Mutating a minibinder against a lipoprotein

The target was a lipoprotein, possibly a single domain of it: MKKIDTFAPVALVALMLAGCSSAEKEAQLAQQYRHNESSLAAAQRNAAADCEQAQCDAAWAATKRYVEQHSDTPVTRADALAIETDVPYSSGKVAFSATRVAKPGGATLTLFAQCRGMYGTDNAKGSDYDECAEKILKTQNGYLTYLRSHASGQ

The binder started as: MELKELIYQWAKDFTEDGYNKQAFKQMVYLLESGNPEEARAMLEWFERQYRKFKERKRKRRRRR

Structure prediction before any mutation:
């Protein structure tokens, strides 16, 4: 009884999986898109740093270096309030910018991203969505760690 | 309020260029959590970038 019953359930499961492969692929792609969108929301929330007054200038200088290192376009504005890059010219190209907003005891530094070809006209997934999402997620999620390592002037 | 309405008014236009629409959600979050100056700074950044984008689109159309 034990050995024969074990084989039958496994065979049925295998047949069902083979018969649903295209529907499962479509569901898998949709799930991947929803996961990326959730991850992008989290990445934008993670791309904000609070600095105390004495540390803000060093953190801001580190932010400028980080923007320069990760953007496909050059910095076009860098002052005490904003670091901006040029708008990307080609699909799949990314650019980052940052703002510095004063608050009691310091400032909040926030890193923003843009990427050409990420979305279509109706908020739909663009042709370079995956490439754009990967670059943005990597850079925005790495921002706070970079500041901890580089904001002291190294 | 007025800043929130302006942010939503620009939301449609932000996606035409493939801007990261998550920054729009962050602006709304900042406004709703009592950080309107940070939300305004983000909106001003989007406005400047969108203006550059529109300017380049207009130049390409004139050559046609």
């Amino acid at each position: 009884m034990k050995k024969i019953d074990t084989f039958a359930p496994v065979a049925l499961v295998a047949l069902m999986l083979a018969g649903c492969s295209s529907a499962e692929k479509e569901a898998q792609l949709a799930q991947q898109y929803r996961h990326n969108e959730s991850s992008l929301a989290a990445a934008q929330r993670n791309a904000a740093a609070d600095c105390e007054q004495a540390q803000c200038d060093a953190a801001w200088a580190a932010t400028k270096r980080y923007v320069e290192q990760h953007s496909d376009t050059p910095v076009t504005r860098a002052d005490a309030l904003a670091i901006e890059t040029d708008v990307p010219y080609s699909s799949g190209k990314v650019a980052f910018s940052a703002t510095r907003v004063a608050k009691p005891g310091g400032a909040t530094l926030t890193l923003f991203a843009q990427c050409r070809g990420m979305y279509g006209t109706d908020n739909a997934k663009g042709s370079d969505y995956d490439e754009c999402a990967e670059k943005i997620l990597k850079t925005q999620n790495g921002y706070l760690t970079y500041l901890r390592s580089h904001a002291s002037g190294q | 309020m007025e800043l929130k309405e302006l942010i939503y008014q620009w939301a449609k236009d932000f996606t035409e260029d493939g801007y990261n629409k998550q920054a729009f959600k962050q602006m709304v979050y900042l406004l709703e959590s009592g950080n309107p100056e940070e939300a305004r700074a983000m909106l001003e950044w989007f406005e400047r970038q969108y203006r550059k984008f529109k300017e380049r689109k207009r130049k390409r159309r004139r050559r046609r």

All structures and binding effects described here came from computed models of the complex, and none was measured.

Design 1. Within the starting binder, W45Q in helix 3 greatly increased predicted affinity. The tryptophan had rested against target E84, S97 and F112, with a hydrogen bond to S97. Glutamine kept E84 and F112, reached T99, and hydrogen-bonded to the target backbone at I83 and A98. An amide can both donate and accept hydrogen bonds, which probably suited these strands better than a bulky ring. This became the parent sequence.

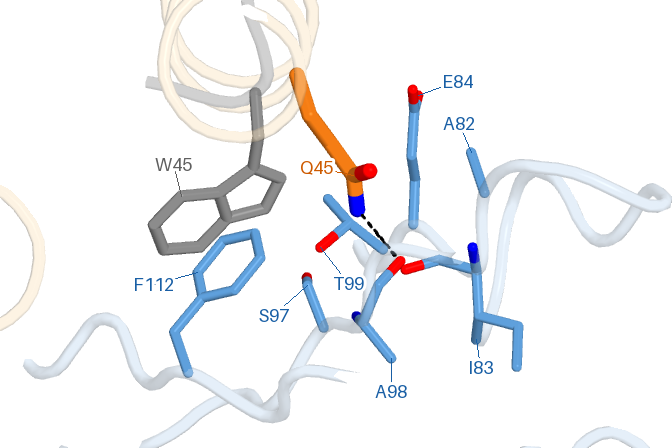
W45Q among target I83, E84, S97, A98, T99 and F112, with the old side chain gray, the new one orange and target residues blue. Dashes in these pictures mark polar contacts in a single prediction; the description keeps to bonds found in a majority of the models.

Design 2. Swapping in E38T, F46W and R48A, all in helix 3, left a much weaker predicted binder. Position 38 moved from target V101 and T108 to T110 and F112, while tryptophan kept the phenylalanine's partners, target F112 and Q114. Alanine gave up the salt bridge to target E84. The whole binder also shifted, and no single mutation could be blamed.

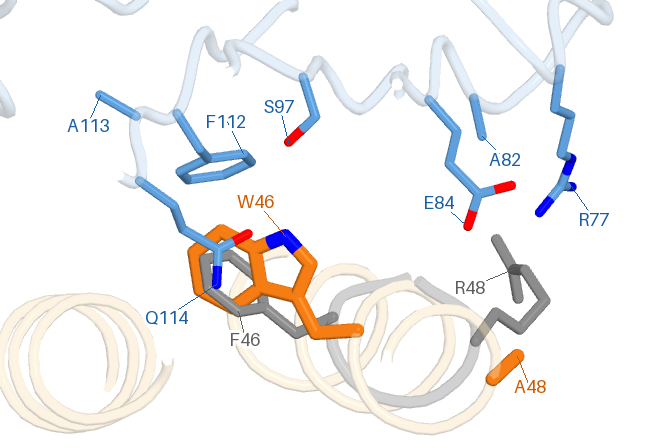
F46W and R48A with target R77, E84, F112 and Q114.

Design 3. For the loop mutation N20P, the predicted outcome was a gain of affinity. Asparagine had touched target I136 and hydrogen-bonded to the backbone of A113, whereas proline lay against Q114. Binder Y29 now met target R45, and binder Y50 engaged target V87 and Q114. Proline restricts the backbone and may have settled the loop favorably. N20P joined W45Q in the parent sequence.

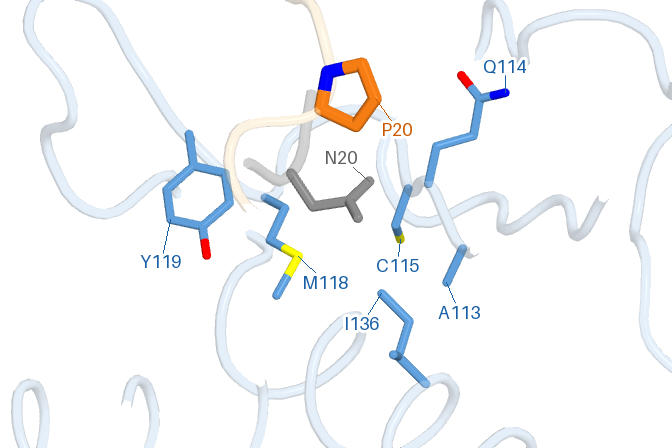
N20P with target A113, Q114 and I136.

Design 4. T15I, in the same loop, made the binder bind far worse in the prediction. Neither side chain had a consistent target partner, so direct contacts did not explain the result. Nearby, binder D17, P20 and Q22 lost interactions with target R116, Q114 and Y119, respectively, suggesting an effect on loop shape.

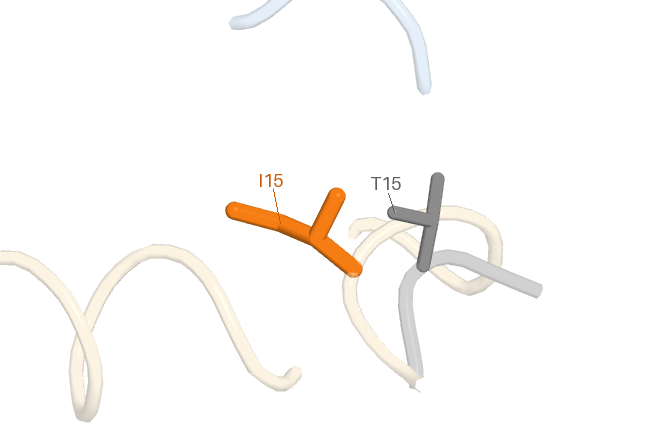
T15I, with no target residue near enough to draw.

Design 5. Q26M in helix 2, with Q45H and R48W in helix 3, badly hurt modelled binding. In the parent sequence, Q26 touched target Q44, Q45 bonded to the target backbone, and R48 paired with target E84. The mutant could not be placed reliably on the target, so its contacts and each mutation's share of the loss remained unknown.

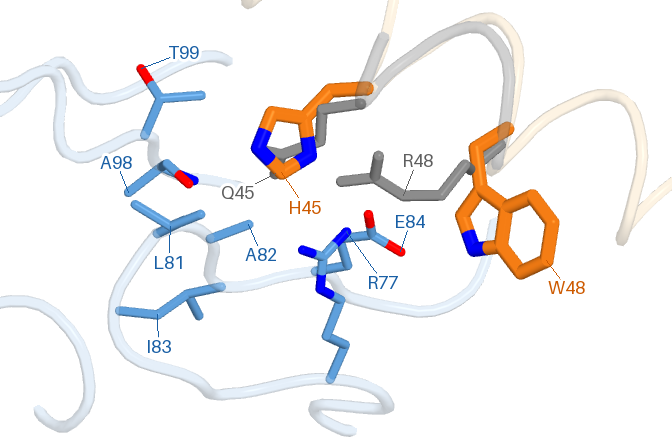
Q45H and R48W with target R77, I83, E84, A98 and T99.

Design 6. What Q49G produced was much weaker predicted binding. This helix 3 glutamine had hydrogen-bonded to the backbone of target T85, while glycine only grazed V87. Neighboring binder Y50 also lost its hold on target V87 and Q114. Both the missing amide and glycine's tendency to loosen helices may have contributed.

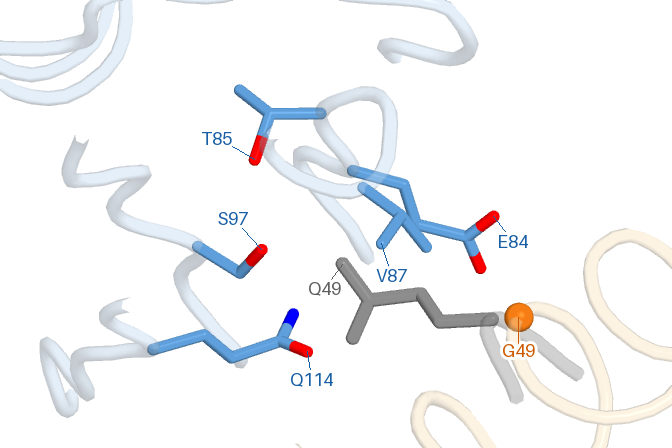
Q49G with target T85, V87, S97 and Q114.

Design 7. Together, Q22A in helix 2 and Q45V and Y50M in helix 3 decreased predicted affinity. Each removed hydrogen bonds to the target: position 22 to E37 and Y119, position 45 to the I83 and A98 backbone, and position 50 to Q114. Valine still sat against target E84 and F112, but alanine and methionine made only glancing contacts. Nonpolar contact apparently did not make up for the lost bonds.

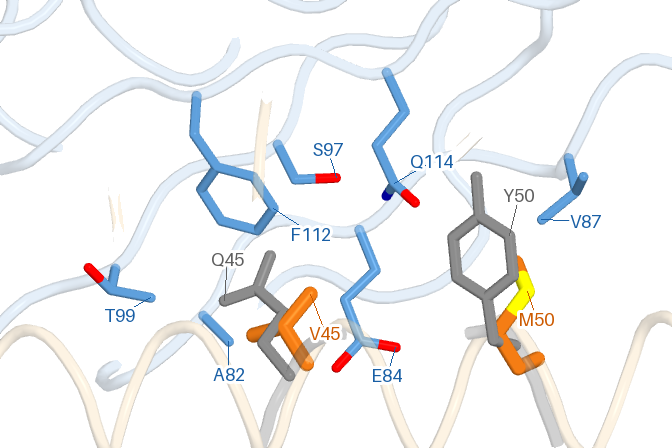
Q45V and Y50M with target E84, V87, F112 and Q114.

Design 8. Introducing K25Q in helix 2 with E37F and Y50F in helix 3 gave a far weaker binder in the model. Binder positions 25 and 37 only skimmed the target before and after. Phenylalanine at 50, lacking tyrosine's hydroxyl, lost the hydrogen bond to target Q114 and its steady contact with Q114 and V87. That was a plausible cause, though it was not tested alone.

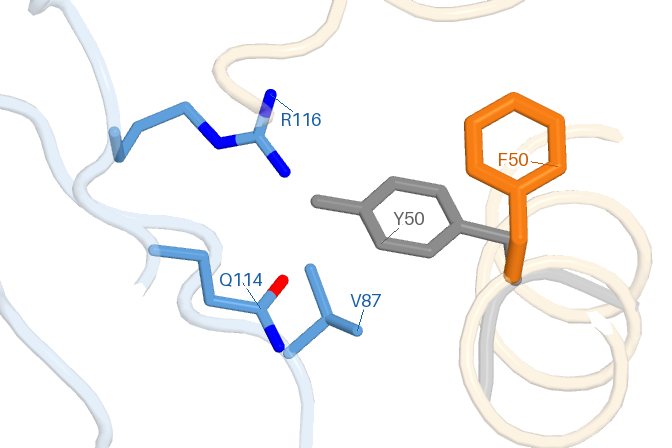
Y50F with target V87, Q114 and R116.

Design 9. For D17A in the loop, the prediction was a large loss of affinity. The aspartate's backbone had hydrogen-bonded to target R116, which alanine merely brushed. Farther away, binder Q22 lost its bond to target E37, and binder K52 its salt bridge to target D86. Since alanine has the same backbone atoms, the aspartate side chain may have helped position the loop.

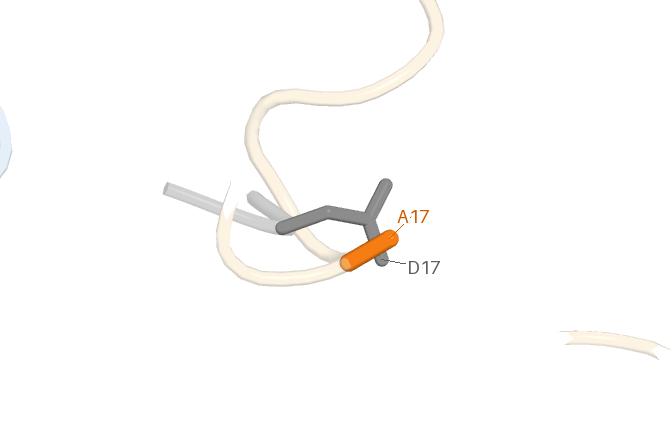
D17A, with no target residue within drawing distance.

Design 10. Y50M alone made the binder bind worse in the model. Tyrosine had lain against target V87 and Q114 and hydrogen-bonded to the latter, while methionine kept only a faint touch on V87. Together with designs 7 and 8, this suggested that the site favored a ring carrying a hydroxyl over a simply hydrophobic side chain.

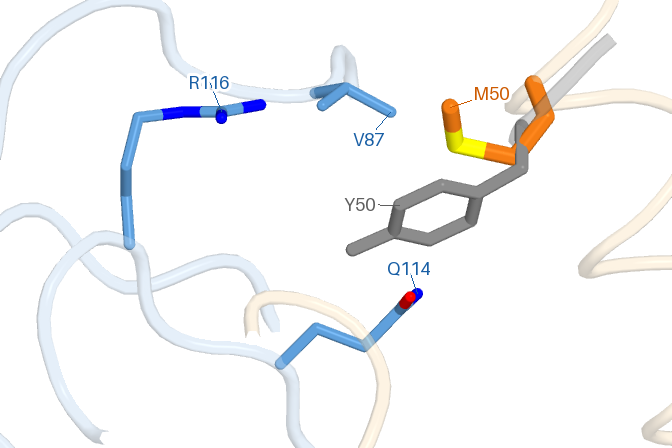
Y50M with target V87, Q114 and R116.

Design 11. The Y29A mutation in helix 2 severely hurt predicted binding. Tyrosine had leaned on target R45, and alanine found no lasting partner. Aromatic rings pair well with arginine's flat, charged end, so the mutation probably removed a useful anchor. The salt bridge from binder K52 to target D86 also disappeared.

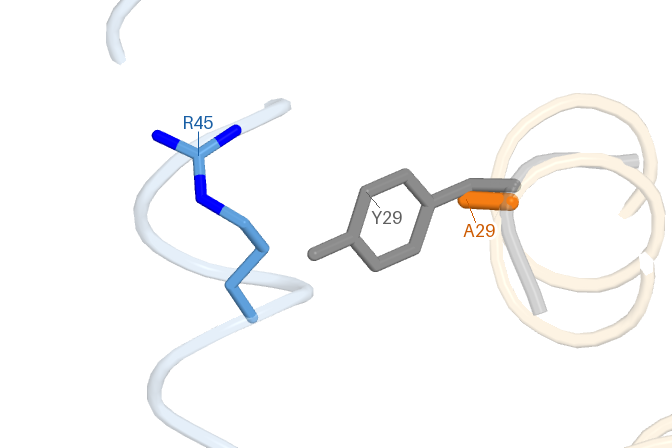
Y29A with target R45.

Design 12. Q22E produced weaker computed binding. Glutamine had hydrogen-bonded to target E37 and Y119. Glutamate kept contact with target L40 and added A41, but lost both bonds and brought a negative charge close to E37. Because the two side chains are nearly the same shape, repulsion and the loss of a hydrogen-bond donor were the likely causes.

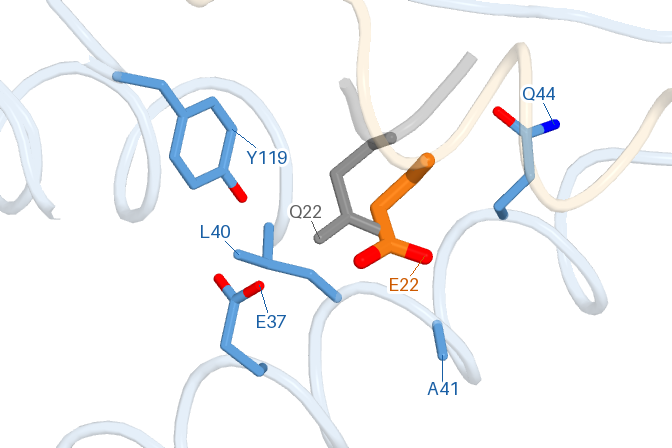
Q22E with target E37, L40, A41 and Y119.

Design 13. Within helix 3, F53H sharply decreased predicted affinity. Phenylalanine had spanned target V87, Y89 and R116, whereas histidine retained only V87. The smaller, more polar ring probably covered this patch less well. Binder D17, P20 and Q22 lost interactions too.

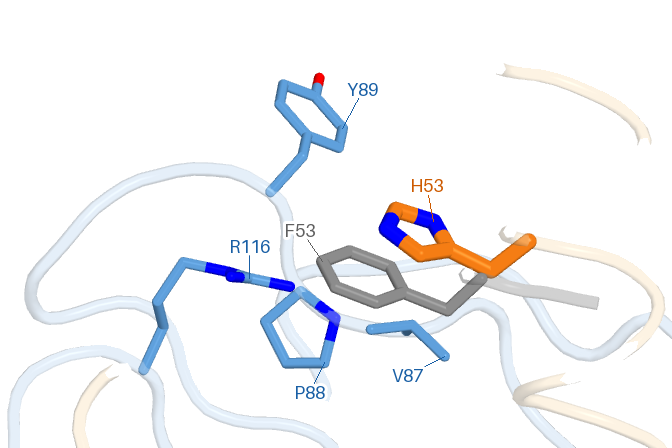
F53H with target V87, P88, Y89 and R116.

Design 14. Swapping in Q22K in helix 2 with R56Y and R60I in helix 3 left a much poorer predicted binder. Lysine traded the hydrogen bonds to target E37 and Y119 for contact with M118, Y119 and I136. Position 56 lost its salt bridge to target D86 and settled against Y89, which position 60 no longer reached. The lost polar interactions may have mattered, but their effects could not be separated.

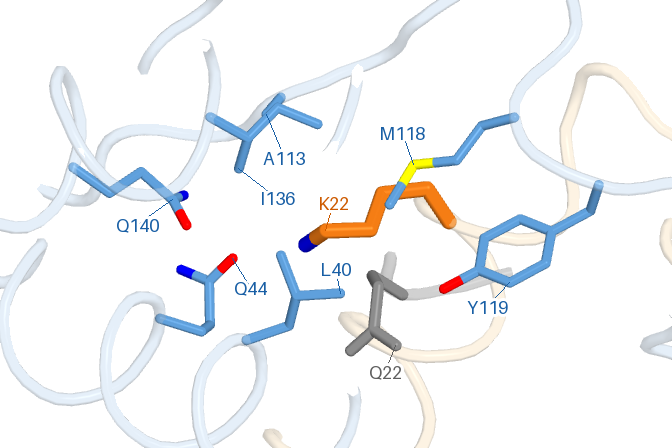
Q22K with target L40, M118, Y119 and I136.

Design 15. For R48K, the computed outcome was a large loss of affinity. Like arginine, lysine formed a salt bridge with target E84 and sat near the positive R77, so local contacts did not account for the drop. One helical turn away, binder K52 lost its pairing with target D86. Preserving charge was evidently not enough.

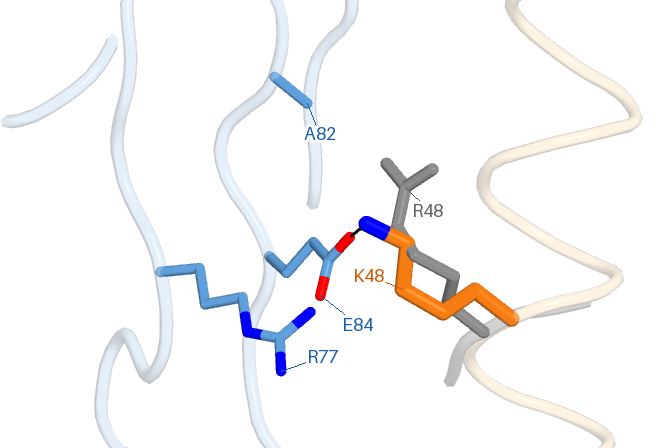
R48K with target R77, A82 and E84.

Design 16. Y29W in helix 2, with A41T and R48L in helix 3, made the binder bind far worse in the prediction. Position 29 left target R45 for L40, A41 and Q44. Threonine stayed on target T99, and leucine lost the salt bridge to E84. The binder shifted, as it had in design 2, hinting that R48 helped set its position, although both designs carried other mutations.

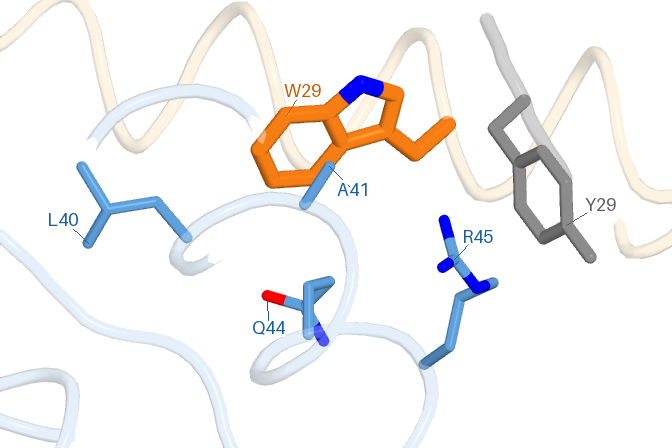
Y29W with target L40, A41, Q44 and R45.

Design 17. G18W in the loop, Y29E in helix 2 and F46I in helix 3 together helped predicted binding. Glycine had scarcely reached target R116, while tryptophan spread across V87, Q114, C115 and R116. Glutamate replaced ring contact at target R45 with a salt bridge, and isoleucine stayed on F112. Binder D17 gained a salt bridge to target R116, although binder Q22 lost its bond to target E37. Added buried surface and charge pairing plausibly helped, but no mutation was isolated. All three were kept.

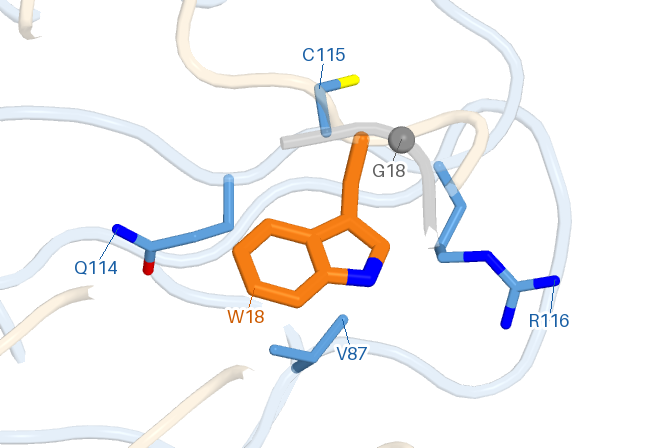
G18W with target V87, Q114, C115 and R116, the old binder overlaid on the new pose.

Design 17 was the best overall. It carried G18W, N20P, Y29E, W45Q and F46I, had a confidently modelled interface, and was predicted to bind far better than the starting binder.

Its sequence was: MELKELIYQWAKDFTEDWYPKQAFKQMVELLESGNPEEARAMLEQIERQYRKFKERKRKRRRRR

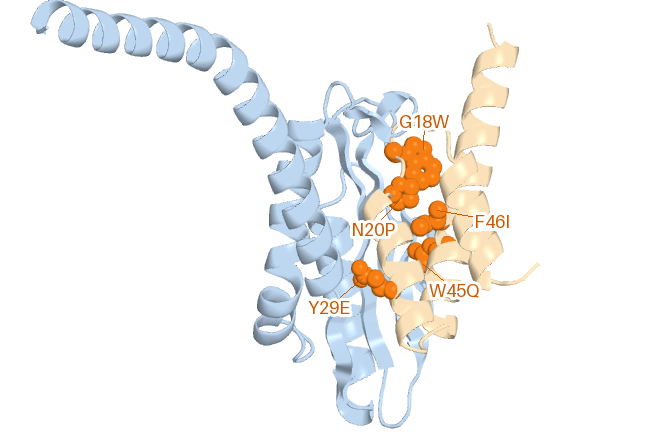
The final complex, with the target pale blue, the binder pale orange and side chains that differ from the start as orange spheres.

Along helix 3, the predictions favored polar side chains matched to the target's strands and adjoining loop: glutamines at 45 and 49 to bond with its backbone, arginine at 48 for target E84, and lysine at 52 for target D86. Beside them, hydrophobic binder M42 and I46 covered target F112, and binder F53 covered target V87 and R116. Tyrosine was preferred at 50 when tested, although it was not among the final design's main contacts.

In the binder's loop and helix 2, the predictions favored threonine at 15, aspartate at 17, proline at 20, neutral glutamine at 22, and a side chain at 29 able to engage target R45 through a ring or a negative charge. Tryptophan at 18 was supported only in combination. The models disfavored placing an acid beside target E37, trimming contact residues to alanine or glycine, and trading hydrogen bonds or salt bridges for nonpolar bulk. Even mild-looking mutations such as R48K and F53H carried large predicted costs.